Client: How can an antibody grip a patch that mixes charged side chains, prolines and exposed backbone? The target is trans-2,3-dihydro-3-hydroxyanthranilate isomerase from Actinomycetota.

Target: MRVDIAWWDLDGTSATIDALRTHLRDGAAGPWAEVPGLRLKFWMADRDRNRWGAVMLWENDRPAELPPNLAAGLIGHPPNHRMSFEIEATVEGRYSHPGLDGLGPALET

Starting Fv: VH: QITLKESGPTLVKPTQTLTLTCTVSGFSLTIYYLNWIRQPPGKALEWLGVIYLKDNPDYNAAFMSRLTITKDNSKNQVVLTMNNMDPVDTATYYCARTTNWIFSFELDYWGQGTLVTVSS VL: DIQMTQSPSSLSASVGDRVTITCKASQDISNFFAWYQQKPGKAPKLLIYDARSRYTGVPDRFSGSGYGTDFTFTISSLQPEDIATYFCQQTDVNTVTFGQGTKLEIK

Consultant: It has to balance charge pairing, hydrogen bonding and nonpolar fit. All structures and binding effects here are computed, with no experimental test. HC and LC mark the antibody's heavy and light chains, unlabelled residues are the target's, and numbering runs sequentially along each chain. The parent is the best design so far.

Client: The first step is HC Phe103→Arg, LC Tyr49→Val and LC Asp50→Trp. The phenylalanine lies against Asp4, Ile5, Ala6, Met56 and Arg82, and the other two hold Arg62.

Consultant: Predicted binding is far weaker, with no reliable placement of the antibody. Disrupting the hold on Arg62 or putting positive charge near Arg82 could be responsible.

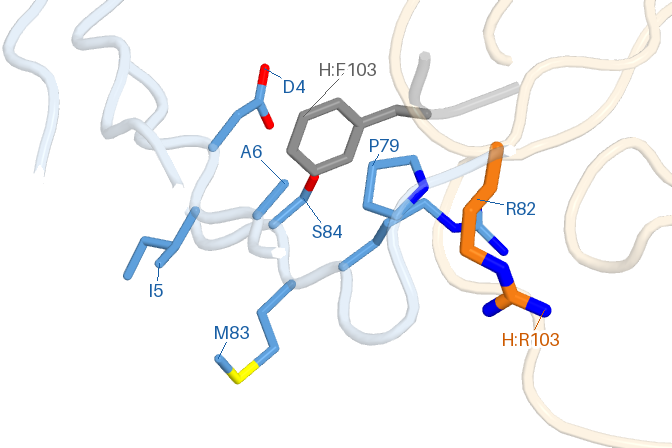
HC Phe103→Arg overlaid on the parent's pose near Asp4 and Arg82, with the old side chain gray, the new orange and target residues blue. Throughout, dashed lines are the polar contacts of just the one model drawn; a bond that most other predictions lack is treated as absent in the text.

Client: What about HC Tyr52→Gly, HC Ile102→Val and LC Thr56→Asn? The tyrosine touches Pro78, the isoleucine meets Trp8, Asn69 and Pro79, and the threonine grazes Ala64.

Consultant: The prediction is about level, so the parent stays. The valine trades Trp8 for Ala72, while the glycine and asparagine make no lasting contact. The lost contacts seem dispensable here.

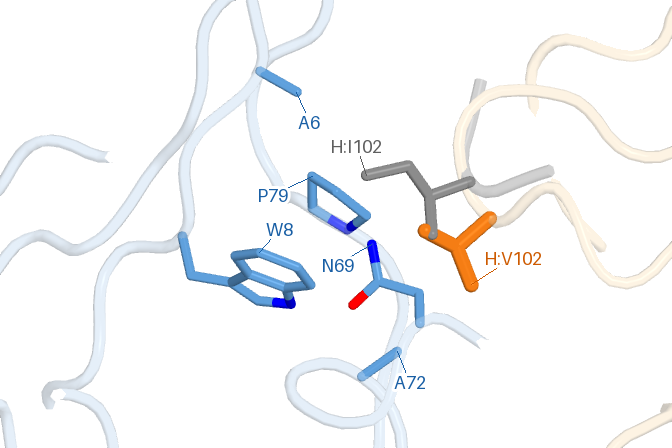
HC Ile102→Val beside Trp8, Asn69 and Pro79.

Client: And HC Leu53→Asp with HC Phe103→Gln? The leucine shares a backbone hydrogen bond with Gly76, as the phenylalanine does with Arg82.

Consultant: Predicted binding hardly changes. The Gly76 bond goes, but the glutamine hydrogen-bonds to Asp4 and keeps the Arg82 link, suggesting that no ring is needed there.

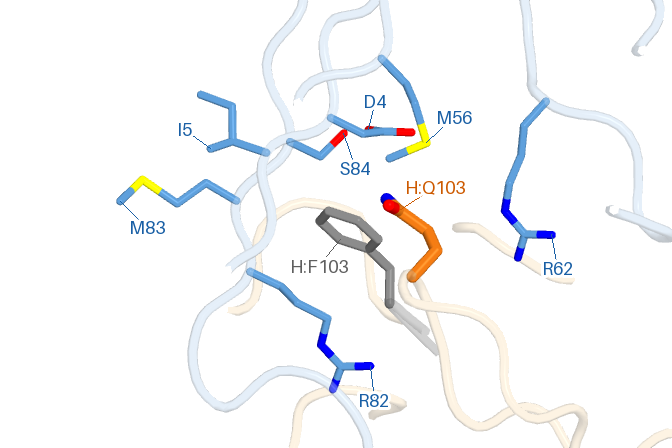
HC Phe103→Gln among Asp4, Arg62 and Arg82.

Client: Next come HC Asn56→Asp and LC Tyr49→Trp. The asparagine brushes Gly76 and His77; the tyrosine hydrogen-bonds to the backbone of Arg62 and Ala64.

Consultant: The modelled interaction gets weaker. The aspartate stays peripheral, while tryptophan covers Arg62 and Ala64 without those bonds. The missing hydroxyl is the likelier cause, though neither swap is isolated.

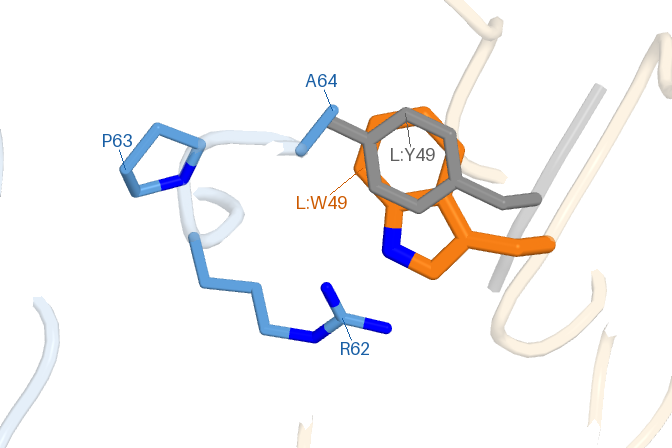
LC Tyr49→Trp alongside Arg62, Pro63 and Ala64.

Client: How about HC Thr99→Ile and LC Ser53→Asn? The threonine just reaches Ala64, and the serine hydrogen-bonds to Asp61.

Consultant: It is roughly a tie in the prediction. Isoleucine rests against Ala64, and asparagine touches Asp61 without bonding. Added packing may offset lost hydrogen bonding.

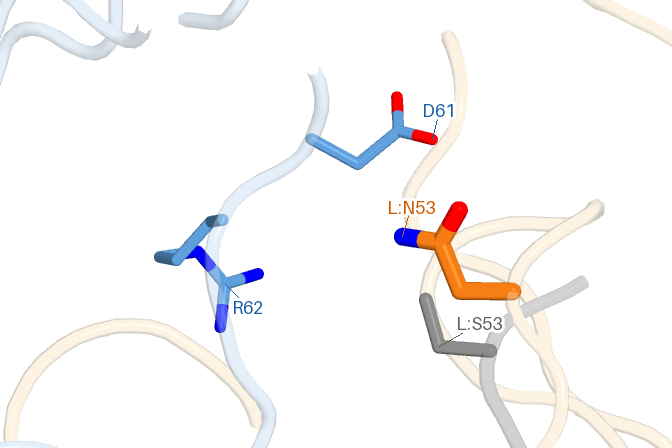
LC Ser53→Asn next to Asp61 and Arg62.

Client: What of HC Phe103→Glu and LC Asp92→Phe? Both old residues bond to Arg82 through their backbones.

Consultant: Modelled binding stays much the same. Both bonds survive, presumably because they need no particular side chain. The glutamate gives up much of the ring's packing but hydrogen-bonds to Asn69.

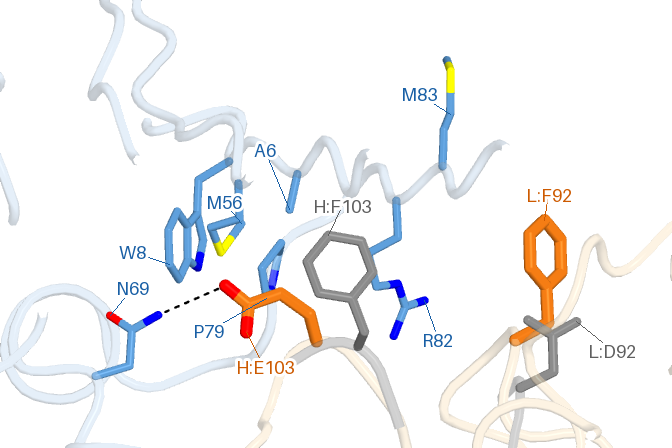
HC Phe103→Glu and LC Asp92→Phe with Asn69, Pro79 and Arg82.

Client: Suppose HC Phe103→Glu comes with HC Asn100→Ala and HC Ile102→Ser. The asparagine bonds to the Leu66 backbone, and the isoleucine contacts Trp8, Asn69 and Pro79.

Consultant: Predicted binding is essentially unchanged. Alanine touches Leu66, serine makes only glancing contact, and glutamate again bonds to Asn69. New LC contacts along Arg82 to Ser84 may compensate for the lost packing.

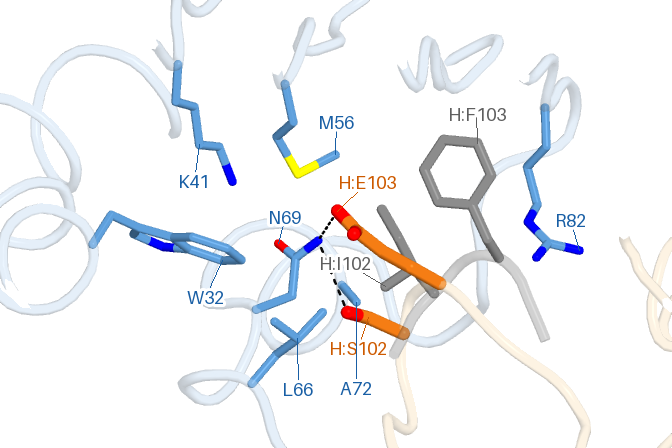
HC Phe103→Glu and HC Ile102→Ser near Asn69, Ala72 and Arg82.

Client: Now HC Trp101→Asp, HC Ile102→Asp and HC Phe103→Leu. The tryptophan spans Asp4, Met56, Trp58, Arg62 and Leu66, while its neighbours reach Pro79 and Arg82.

Consultant: This comes out even in the prediction, leaving the starting design as parent. HC Asp101 forms a salt bridge with Arg62, HC Asp102 bonds to Asn69, and the leucine meets Asp4 and Met56. Polar contacts can apparently stand in for bulk.

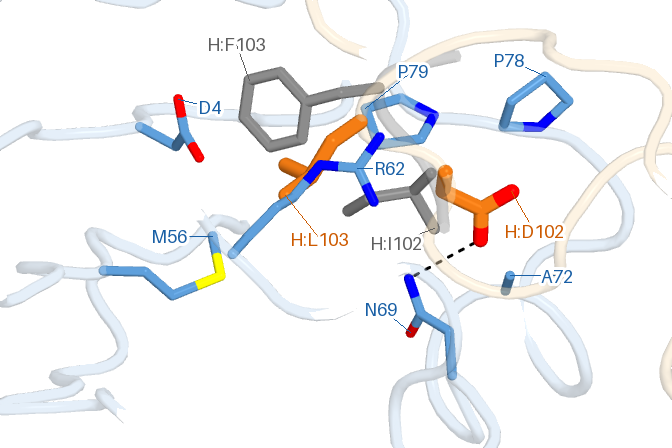
HC Phe103→Leu and HC Ile102→Asp among Asp4, Met56 and Asn69.

Client: What about HC Ile102→Ser, HC Phe103→Ile and HC Phe105→Leu? The first two cover a patch including Ala6, Trp8 and Met56; the third lies against Pro78 and Arg82.

Consultant: Predicted binding is stronger, and all three swaps enter the parent. Isoleucine contacts Asp4 and Met56 and retains the Arg82 bond, leucine keeps Pro78 and Arg82, and serine skims Pro79. Smaller side chains may seat this loop better, but no single swap earns the credit.

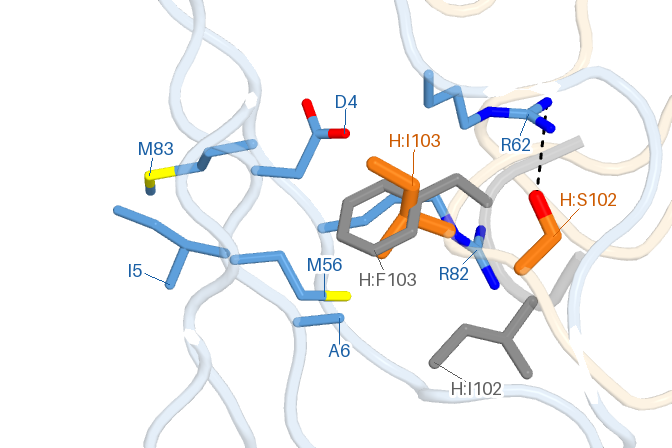
HC Phe103→Ile and HC Ile102→Ser near Asp4, Met56 and Arg82.

Client: Then HC Tyr52→Leu, HC Trp101→Ile and LC Arg52→Asn? The tyrosine now touches His77 and Pro78, the tryptophan touches Leu66, and the arginine pairs with Asp61 and Glu86, close to Arg2.

Consultant: That falls far behind in the prediction. No dependable pose emerges, so contacts cannot explain it, though losing the arginine's salt bridges is a plausible cost.

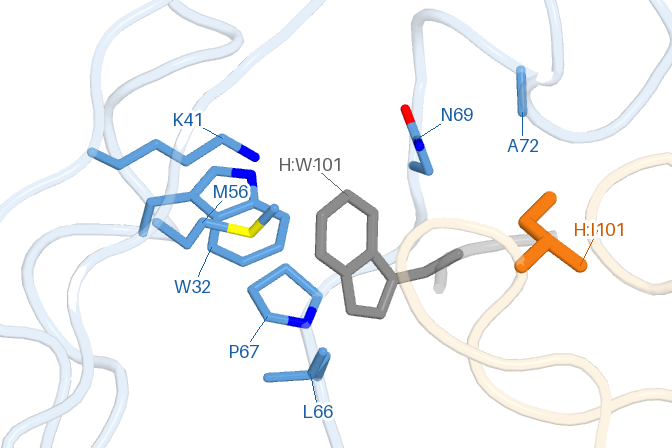
HC Trp101→Ile with Met56, Leu66 and Asn69.

Client: Take HC Trp101→Asp, LC Ser30→Gln and LC Asp92→Gly. The tryptophan rests on Leu66, the serine scarcely reaches Met83 and Ser84, and the aspartate's backbone bonds to Arg82.

Consultant: This is predicted to bind more tightly and becomes the parent. HC Asp101 pairs with Arg62, glutamine hydrogen-bonds to the backbone of Arg82 and Ser84, and glycine preserves the Arg82 bond. Charge pairing and longer reach may both contribute.

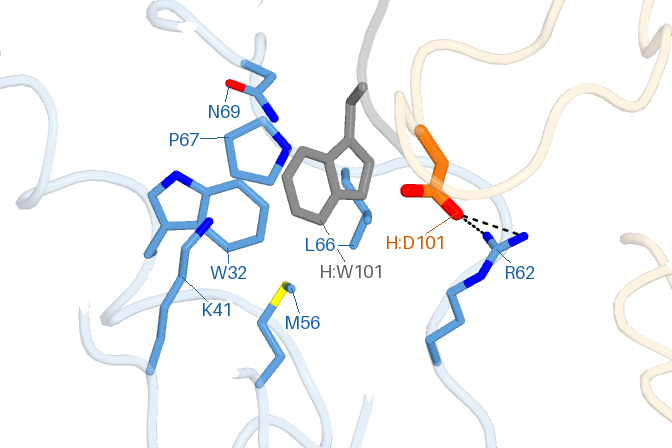
HC Trp101→Asp beside Arg62 and Leu66.

Client: What happens with LC Gln30→Asn and LC Phe32→Asp? The glutamine makes those backbone bonds, and the ring lies along Arg82, Met83 and Ser84.

Consultant: Predicted binding is weaker. The shorter amide keeps only the Arg82 bond, and the aspartate forms a salt bridge with Arg82. That seemingly fails to repay the lost packing and Ser84 bond.

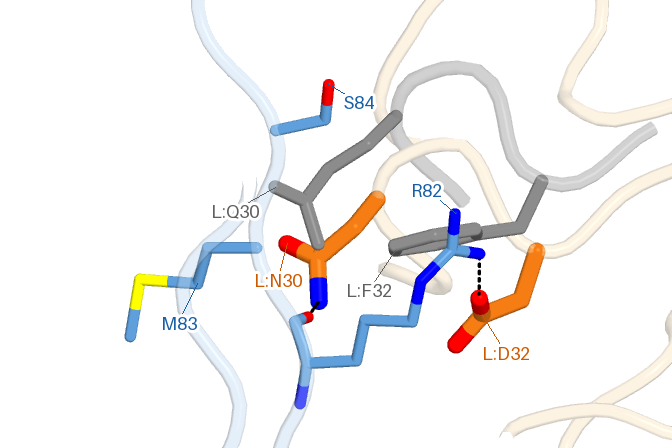
LC Gln30→Asn and LC Phe32→Asp along Arg82, Met83 and Ser84.

Client: And HC Thr99→Leu, HC Ser102→Asp and LC Gly92→Asn? In order, the old residues graze Ala64, bond to Asn69 and bond to Arg82.

Consultant: The modelled interaction holds steady, and the parent stays. Both bonds persist and packing grows at Ala64 and Pro79, but HC Ser104, HC Glu106 and LC Tyr49 lose contacts with Arg62, perhaps cancelling the gain.

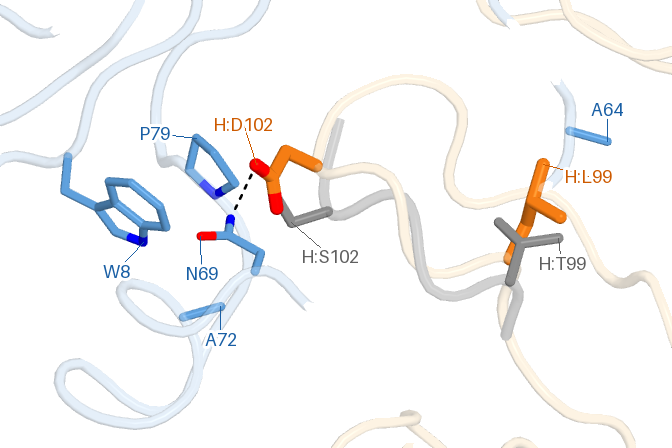
HC Ser102→Asp and HC Thr99→Leu near Ala64, Asn69 and Pro79.

Client: How do HC Asn100→Pro and LC Ser53→Ala fare? The asparagine hydrogen-bonds to the Leu66 backbone, the serine to Asp61.

Consultant: They come out ahead in the prediction, and both carry forward. Both bonds disappear: proline only brushes Asn69 and Ala72, and alanine leans on Asp61. However, HC Tyr33 gains a bond to the His77 backbone, and HC Asp101 reaches Pro67. Proline may stiffen the loop in a useful shape, although its effect is not isolated.

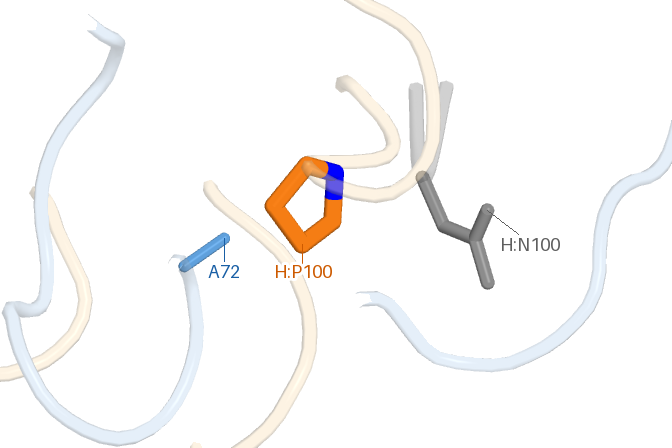
HC Asn100→Pro near Ala72, with the old binder overlaid on the new pose.

Client: Next is HC Asp101→Leu with LC Phe32→Tyr. The aspartate now touches Pro67 and Pro68 and bonds to the Asn69 backbone; the phenylalanine covers Arg82 to Ser84.

Consultant: The modelled interaction gets much weaker. Leucine lies along Leu66 to Asn69 without the hydrogen bond. Tyrosine bonds to the backbone of Arg82 and Met83 but loses packing against Met83 and Ser84. Either loss could matter.

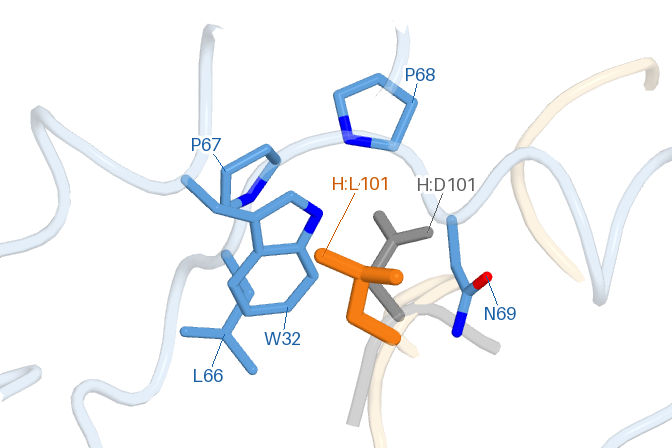
HC Asp101→Leu beside Pro67, Pro68 and Asn69.

Client: What about HC Lys54→Asn and HC Asp101→Phe? The lysine bonds to the Leu74 backbone and touches Ile75 and Gly76, while the aspartate holds Asn69.

Consultant: This is predicted to bind more weakly. Asparagine bonds to Ile75 and Gly76 instead, and phenylalanine covers Leu66 to Pro68. Again, nonpolar contact seems a poor substitute for the aspartate's bond.

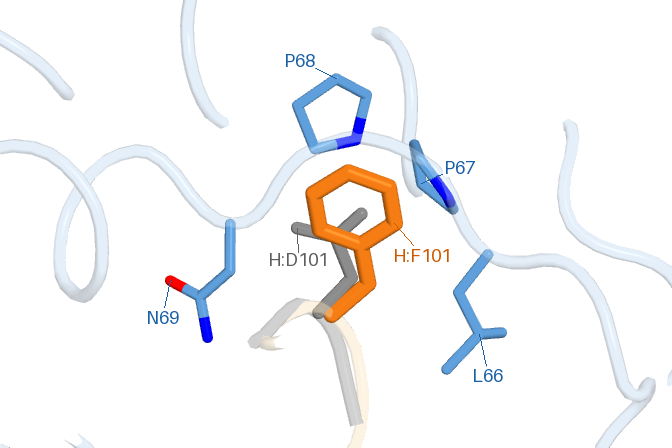
HC Asp101→Phe alongside Leu66, Pro67, Pro68 and Asn69.

Client: Consider HC Leu53→Asp, HC Ser104→Thr and HC Glu106→Asp. The leucine sits against Gly73 and Gly76, and the other two engage Arg62.

Consultant: Predicted binding is much weaker. Both Arg62 interactions remain, but HC Asp53 hardly reaches the glycines, and HC Tyr33 loses His77. That edge may loosen, yet HC Leu53→Asp is tolerated in an earlier step, so the cause is uncertain.

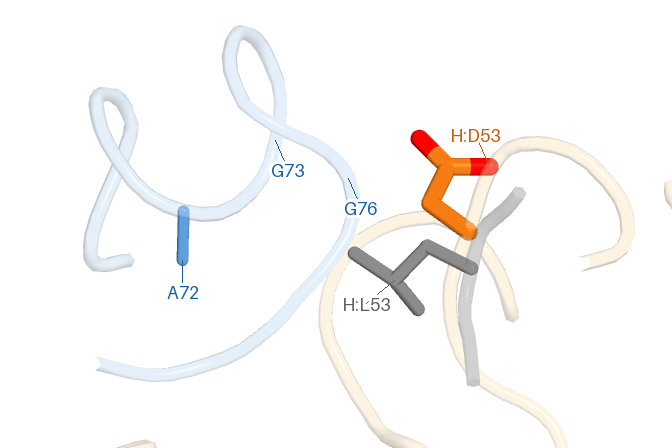
HC Leu53→Asp near Ala72, Gly73 and Gly76.

Client: And HC Tyr52→Val, HC Ser104→Asp and LC Gln30→Leu? The tyrosine contacts His77 and Pro78, the serine bonds to Arg62, and the glutamine to the backbone of Arg82 and Ser84.

Consultant: It lands far behind in the prediction, without a trustworthy pose. Leucine cannot make the glutamine's side-chain hydrogen bonds, which may be part of the reason.

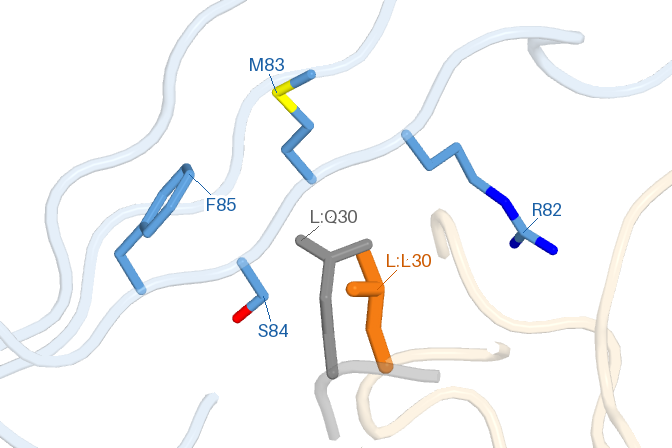
LC Gln30→Leu beside Arg82, Met83 and Ser84.

Client: Which design is best overall?

Consultant: The one carrying HC Asn100→Pro, HC Trp101→Asp, HC Ile102→Ser, HC Phe103→Ile, HC Phe105→Leu, LC Ser30→Gln, LC Ser53→Ala and LC Asp92→Gly. Its predicted binding is far stronger than the start's, and its interface is modelled with confidence.

Final Fv: VH: QITLKESGPTLVKPTQTLTLTCTVSGFSLTIYYLNWIRQPPGKALEWLGVIYLKDNPDYNAAFMSRLTITKDNSKNQVVLTMNNMDPVDTATYYCARTTPDSISLELDYWGQGTLVTVSS VL: DIQMTQSPSSLSASVGDRVTITCKASQDIQNFFAWYQQKPGKAPKLLIYDARARYTGVPDRFSGSGYGTDFTFTISSLQPEDIATYFCQQTGVNTVTFGQGTKLEIK

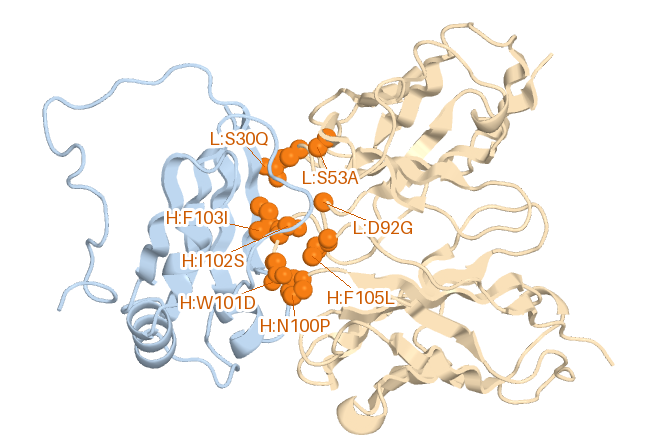
The final complex, with the target pale blue, the binder pale orange and side chains that differ from the start as orange spheres.

Client: So what does this target want from a binder?

Consultant: The predictions favor polar partners around Arg62: acids at HC Glu106 and LC Asp50, serines at HC 102 and 104, and the hydroxyl of LC Tyr49 on the adjoining backbone. They also favor hydrogen bonds to other exposed backbone, from HC Asp101 to Asn69 and from the long amide of LC Gln30 to Arg82 and Ser84.

For packing, they favor LC Phe32 over Arg82 to Ser84, with HC Tyr33, HC Tyr52 and HC Leu53 along Gly73 to Pro78. The third HC binding loop does best in the models with proline at HC 100 and medium aliphatic side chains at HC 103 and 105, although HC 103 keeps its backbone bond to Arg82 with quite varied side chains.

Because the swaps come in groups, the cautions are inferences. The predictions argue against a hydrophobic residue at HC 101, arginine at HC 103, and replacing LC Gln30, LC Phe32 or LC Tyr49.